The patch that this nanobody covers on its target, a C40 family peptidase from Enterobacterales, centres on the largely hydrophobic face of a helix. From there it runs through a short loop onto a strand bearing a glutamate, and across to the end of a second helix. In the starting design, the binder's CDR2 and CDR3 loops shared this surface. All the structures and binding outcomes described here came from computation, and none was measured.

The target sequence: MNDDILTHAKRCTPAESCGYVVKTAFETVYLPCENISAEPGMYFRMSPEDYIRASFLGEVVALVHSHPGDGGQPYLSTVDRTLQIQSGLDWWLVSDERIHKFRCVPHLTGRQFEHGVTD

The starting nanobody: QVQLVESGGGSVQAGGSLRLSCAASGTTSSIKLMGWFRQAPGKEREGVAALFPPQGATYYADSVKGRFTVSLDNAKNTVYLQMNSLKPEDTALYYCAASSGTSLAAFLLQEDNYWGQGTQVTVSA

Backbone model:
Amino acid sequence: MNDDILTHAKRCTPAESCGYVVKTAFETVYLPCENISAEPGMYFRMSPEDYIRASFLGEVVALVHSHPGDGGQPYLSTVDRTLQIQSGLDWWLVSDERIHKFRCVPHLTGRQFEHGVTD
Amino acid sequence: QVQLVESGGGSVQAGGSLRLSCAASGTTSSIKLMGWFRQAPGKEREGVAALFPPQGATYYADSVKGRFTVSLDNAKNTVYLQMNSLKPEDTALYYCAASSGTSLAAFLLQEDNYWGQGTQVTVSA
């Protein structure tokens, strides 16, 4: 799974890669998705159809995207953190051939984000 | 404990429209998937439409695609089903459902869903 994520990120460079981590009945897999952003070297955007396809495969565990290029930033921007809170998903980030995991921790009153970094 | 309350059912002539509402209350922060099912007389309950509130992604059964629209008012914890171009075969008891999981397959198989009481929709020729 991690090799699939890193290979996909390399193939997409200089564009940002994106996809989902999905837990099926027997294994956890990476589902690579198309980056449909108008500026894929700077941003990523995923289609709703790809989320539906992932949700038919199993439980969607995480959203994955990359910060490509030399010394790509190993953290979520302020915009990324806002989007993560709205998504309710853990986000995994590929930077410098490493996977950084950012948890979206549930809150008492909805999808409020609590800061959590697992890398 | 999630409670779901449907409203907006009724009778309409073929070609007409209805809008169903489903208000969620209780521990609604755990809800990741909401949708609508229906059960016609003598048939099994079937999925009609679903929505993932965080992502806004939607699913429709083929029989209703292009005619029905599911939507969400996050502030009110309320999901809607707009039903246009209604046909007599749309006559059924319509149920709201919710799940804390993200598997659409499990939701459509009705595994561990929360359920409302149902609201009747009758479409006359």

Residues are numbered sequentially along each chain, without an antibody numbering scheme. Each variant was made from the best design so far and compared with it.

The first variant carried S103T in CDR3, and it was predicted to bind far worse. The binder's Ser103 had rested against the target's Gly58 and Glu59, but with threonine the complex could not be modelled reliably. Threonine adds just a methyl group, though branching so near the backbone may be hard to accommodate where a loop lies close to the target.

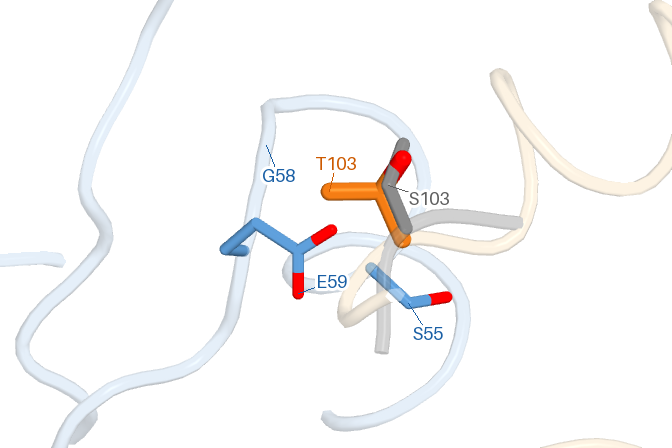
S103T, with the variant laid onto the earlier pose beside target Ser55, Gly58 and Glu59; the old side chain is gray, the new one orange and the target's residues blue. These views use one predicted model apiece and draw its polar contacts as dashes; the description keeps to bonds found in a majority of the models.

With G56N in CDR2, computed binding went up. The binder's Gly56 had made no consistent contact, and the asparagine only grazed the target's Pro48. So light a touch hardly explains the gain, which might instead have come from the shape of the loop. The variant became the best design so far.

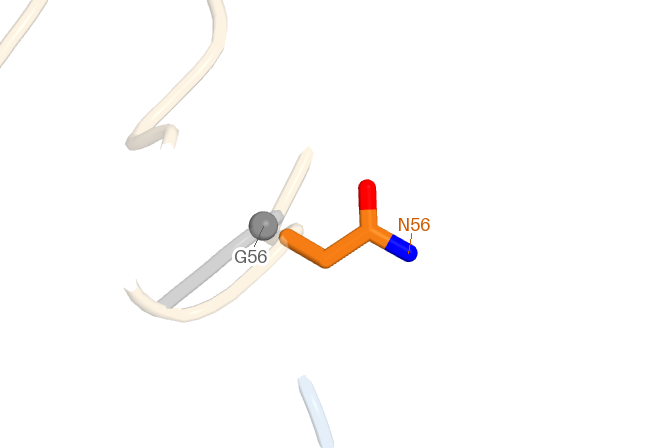
G56N, with no target residue near enough to be drawn.

Next came L104Y in CDR3, which ranked far worse. The binder's Leu104 had nestled among Ile52, Ser55 and Phe56 on the target helix, with a backbone-to-backbone hydrogen bond to Ser55. Tyrosine kept that bond and still met Ser55 and Phe56, but lost Ile52. The binder's Tyr59 picked up that contact, while its Ala57 parted from target Tyr51 and its Ala105 from target Phe56. A long, flat ring probably fitted this spot less well than a compact leucine.

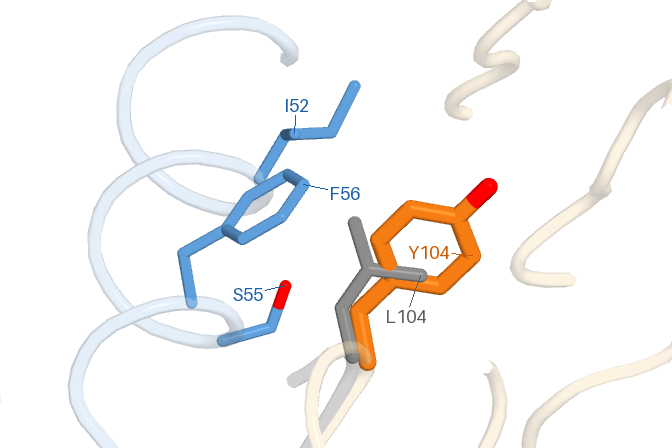
L104Y beside the target's Ile52, Ser55 and Phe56.

The predicted effect of F52I, in CDR2, was strongly negative. The binder's Phe52 had spanned the target's Tyr51, Ile52 and Ser55, whereas isoleucine reached only Tyr51. The binder's Ala57 also lost touch with that tyrosine. Hydrophobicity alone was apparently not enough, and the breadth of the ring seemed to matter for covering the helix.

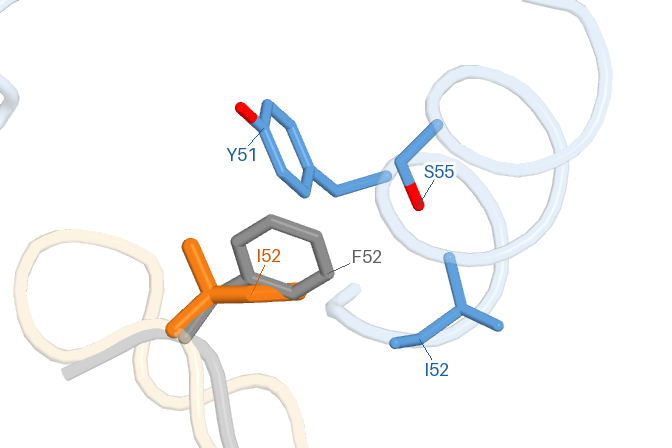
F52I with target residues Tyr51, Ile52 and Ser55.

Pairing Q55L in CDR2 with G101I in CDR3 sent computed binding sharply down. The binder's Gln55 had leaned on target Tyr51 and hydrogen-bonded to the backbone of target Ser87. Leucine touched both, but its side chain cannot make that bond. The binder's Gly101 had brushed target Glu59, while isoleucine found no stable partner. Nearby, the binder's Thr102 lost its hydrogen bonds to Glu59, and its Ser103 left target Gly58. The lost polar contacts are a plausible cause, though either mutation could have been responsible.

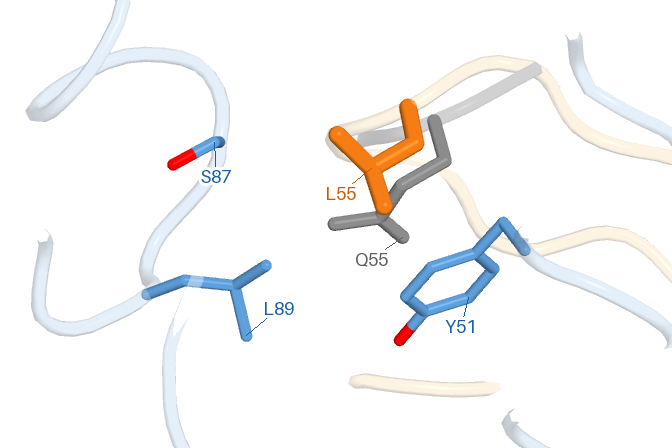
Q55L among the target's Tyr51, Ser87 and Leu89.

A variant with A57M in CDR2 was predicted to bind much worse. The binder's small Ala57 had tucked against the target's Pro48, Tyr51 and Ile52. Methionine lay along target Met46, Ser47 and Pro48 instead, and the whole pose shifted. The binder's Phe52 traded target Ile52 and Ser55 for Pro48, its Pro54 left target Ser87, and its Ser29 and Ile31 made new backbone hydrogen bonds to target Arg111. The long side chain likely had no room in the original arrangement.

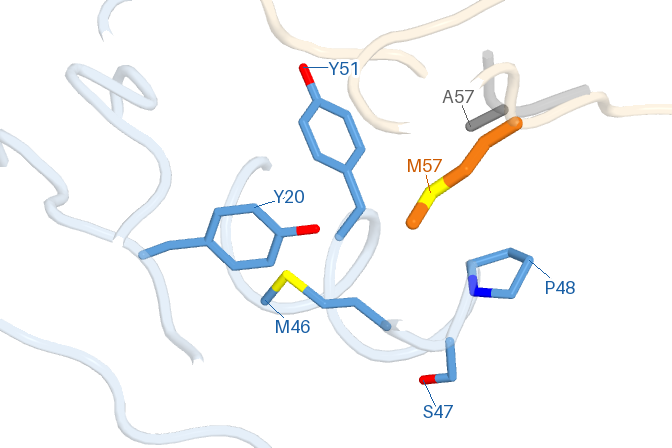
A57M, with the old binder laid onto the new pose, near target Tyr20, Met46, Ser47, Pro48 and Tyr51.

G101R in CDR3 ranked better. Where the binder's glycine had only skimmed the target's Glu59, arginine lay against it and formed a salt bridge, although the binder's Ser103 lost contact with target Gly58. A flexible, positively charged side chain is a natural partner for a glutamate, and that pairing probably drove the gain. This mutation joined G56N in the best design so far.

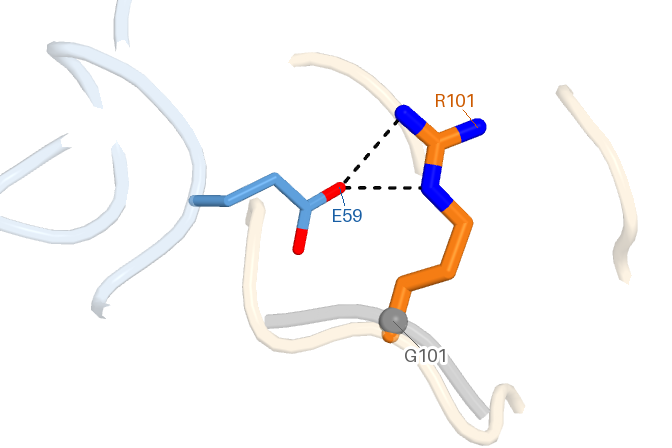
G101R next to the target's Glu59.

For P54G in CDR2 together with A105R in CDR3, the predicted effect was positive. The binder's Pro54 had sat against target Ser87, and glycine kept just a faint touch with Gln86 and Ser87. The binder's Ala105 had contacted target Phe56; arginine preserved that contact and added a hydrogen bond to the same residue's backbone. The new bond may have helped, as may a more flexible CDR2, but neither mutation was tested alone. Both were carried forward.

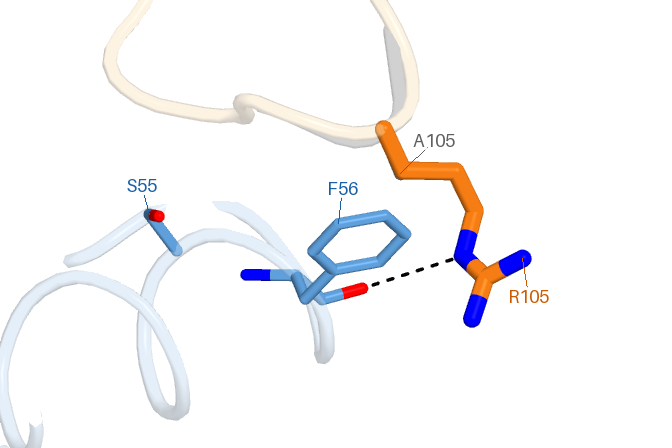
A105R alongside target Ser55 and Phe56.

Computed binding went down when that new glycine was replaced in G54T. Threonine turned the faint touch into firmer contact with the target's Gln86 and Ser87, and it hydrogen-bonded to the Ser87 backbone. These contacts do not explain the decline. One possibility is that the loop benefited from backbone angles that glycine adopts more easily.

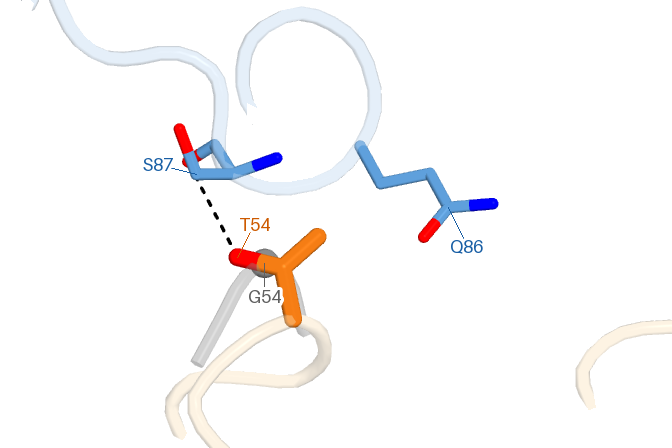
G54T facing the target's Gln86 and Ser87.

The CDR3 mutation T102Y was predicted to bind worse. The binder's Thr102 had hydrogen-bonded to target Glu59 through both backbone and side chain, and had touched target Val60 and bonded to its backbone. Tyrosine held on to Val60, with a backbone-to-backbone bond, and reached target Leu89 and the backbone of Gly88. However, the bonds to Glu59 disappeared, including one from the backbone of the binder's Ser103, as did a bond from the binder's Lys32 to target Gly88. The ring's extra reach seemingly did not repay the loss of the network around threonine.

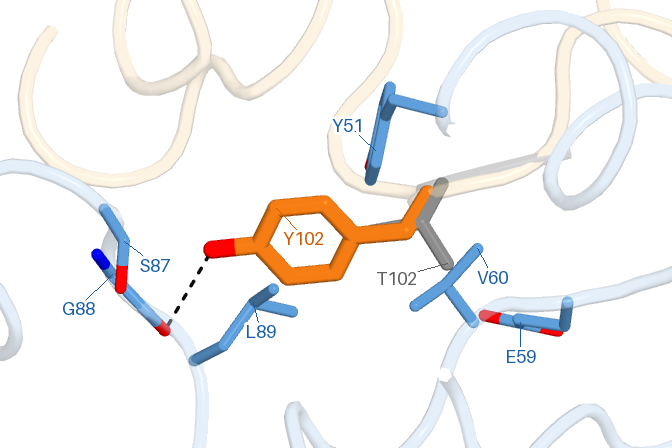
T102Y amid target Tyr51, Glu59, Val60, Ser87, Gly88 and Leu89.

A57L and T58K, neighbours in CDR2, together ranked far worse. The binder's Ala57 had fitted against target Pro48, Tyr51 and Ile52, and its Thr58 had just reached Ile52. The variant gave no trustworthy pose from which to read new contacts. Crowding by leucine would echo the methionine result, but the lysine could also have been at fault.

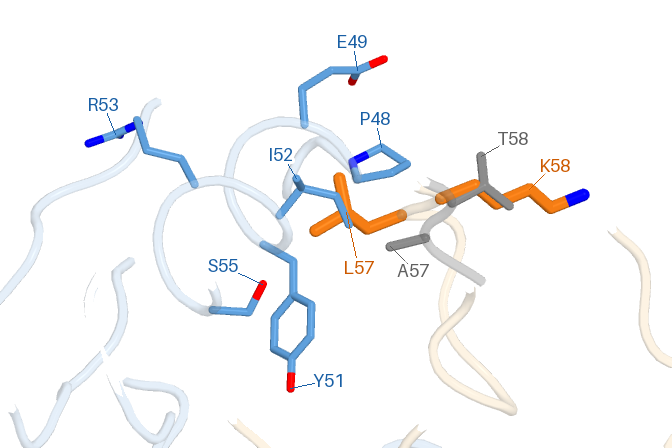
A57L and T58K, with the variant laid onto the earlier pose near target Pro48, Glu49, Tyr51, Ile52, Arg53 and Ser55.

Combining F52L in CDR2 with L108P in CDR3 had a strongly negative predicted effect. The binder's Phe52 had covered target Tyr51, Ile52 and Ser55, and its Leu108 had lain against target Phe56. Again, the placement of the binder became uncertain. Both mutations altered hydrophobic contacts with the helix, and proline might also have distorted CDR3, so their shares cannot be separated.

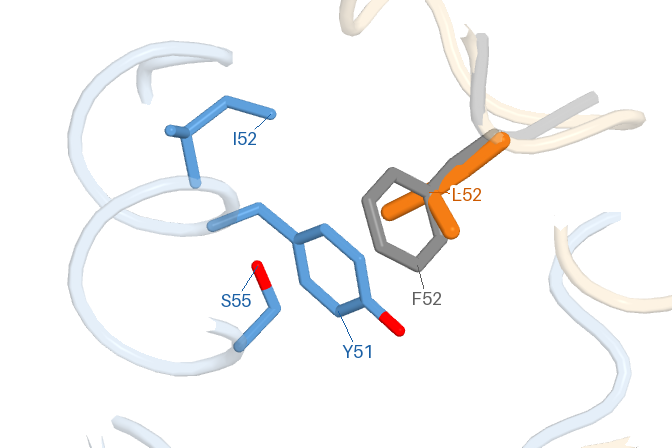
F52L, with the variant laid onto the earlier pose by the target's Tyr51, Ile52 and Ser55.

When F52L was paired with A57L, the variant ranked worse. The binder's Leu52 retained target Tyr51 and Ile52 but not Ser55, and its Leu57 met the same Pro48, Tyr51 and Ile52 as alanine had. The binder's Ser103 gained a hydrogen bond to the backbone of target Ser55. This decline was milder than in either earlier variant containing one of these leucines. Perhaps the smaller residue at 52 made room for the larger one at 57, or perhaps T58K and L108P had done much of the earlier damage.

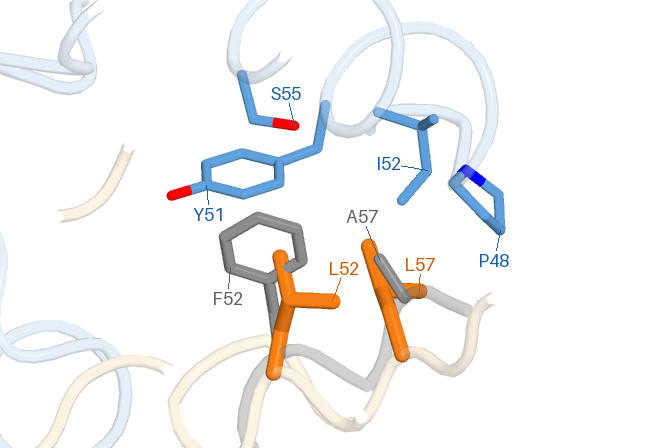
A57L and F52L beside target Pro48, Tyr51, Ile52 and Ser55.

With G54Y in CDR2, computed binding fell. Tyrosine settled against the target's Gln86 and Ser87, which the binder's glycine had scarcely reached. As with threonine, more contact brought no predicted benefit, again hinting that loop geometry mattered more here than filling space.

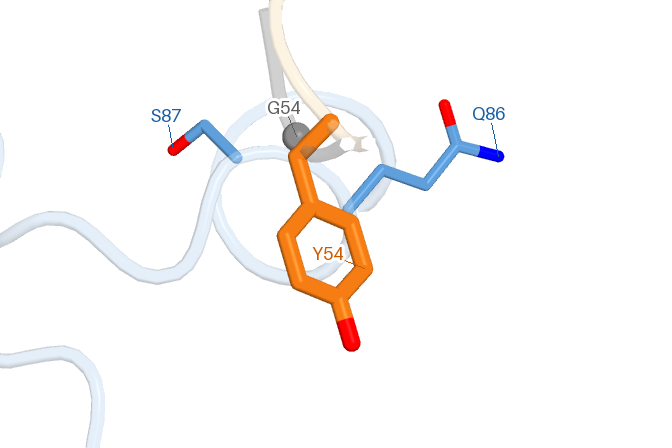
G54Y with the target's Gln86 and Ser87.

Y59R, in CDR2, was predicted to bind far worse. The binder's Tyr59 had made only glancing contact with target Ile52 and Phe56, yet with arginine no dependable pose emerged. Such light contacts do not account for so large a drop. The ring may have supported neighbouring binder residues, or a charge may have been unwelcome at this point on the hydrophobic patch.

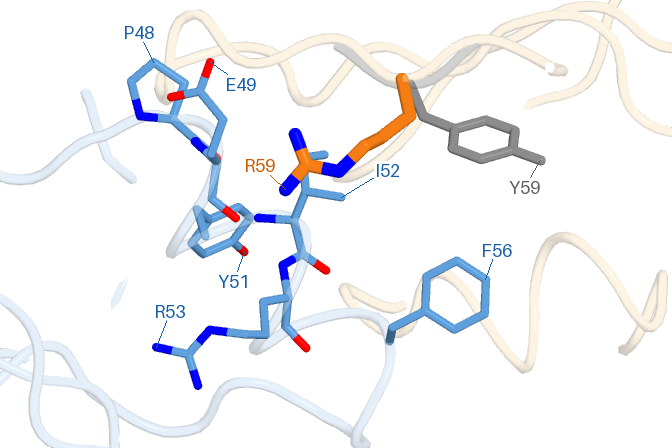
Y59R, with the variant laid onto the earlier pose near target Pro48, Glu49, Tyr51, Ile52, Arg53 and Phe56.

The best design overall carried P54G, G56N, G101R and A105R. It ranked far better than the starting nanobody, and its interface was predicted with confidence.

Its sequence: QVQLVESGGGSVQAGGSLRLSCAASGTTSSIKLMGWFRQAPGKEREGVAALFPGQNATYYADSVKGRFTVSLDNAKNTVYLQMNSLKPEDTALYYCAASSRTSLRAFLLQEDNYWGQGTQVTVSA

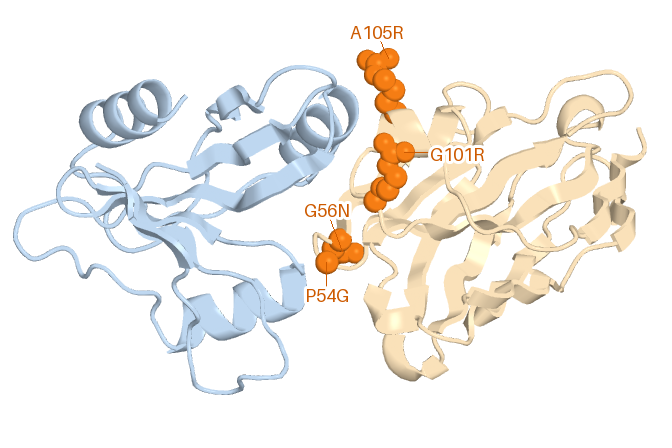
The final complex, with the target in pale blue, the binder in pale orange and the side chains that differ from the start as orange spheres.

For this target, the predictions favor a close hydrophobic fit over the helix bearing Tyr51, Ile52 and Phe56. On the binder, that means an aromatic Phe52, a compact Leu104 and a small Ala57, with Tyr59 retained at the edge. The binder's Leu108 also covers target Phe56, although it was never changed alone.

Around that core, the predictions favor polar partners. The target's Glu59 is best met by the binder's Arg101 for charge, and by its small Thr102 and Ser103 for hydrogen bonds. The binder's Lys32, Gln55 and Arg105 bond to the target backbone at Gly88, Ser87 and Phe56 respectively, though their individual worth was not established. In CDR2, Asn56 ranked above glycine, and Gly54 above threonine or tyrosine.

The changes to avoid, by these predictions, are added bulk at binder positions 57 and 102 to 104, loss of the rings at 52 and 59, and filling position 54 merely to gain contact.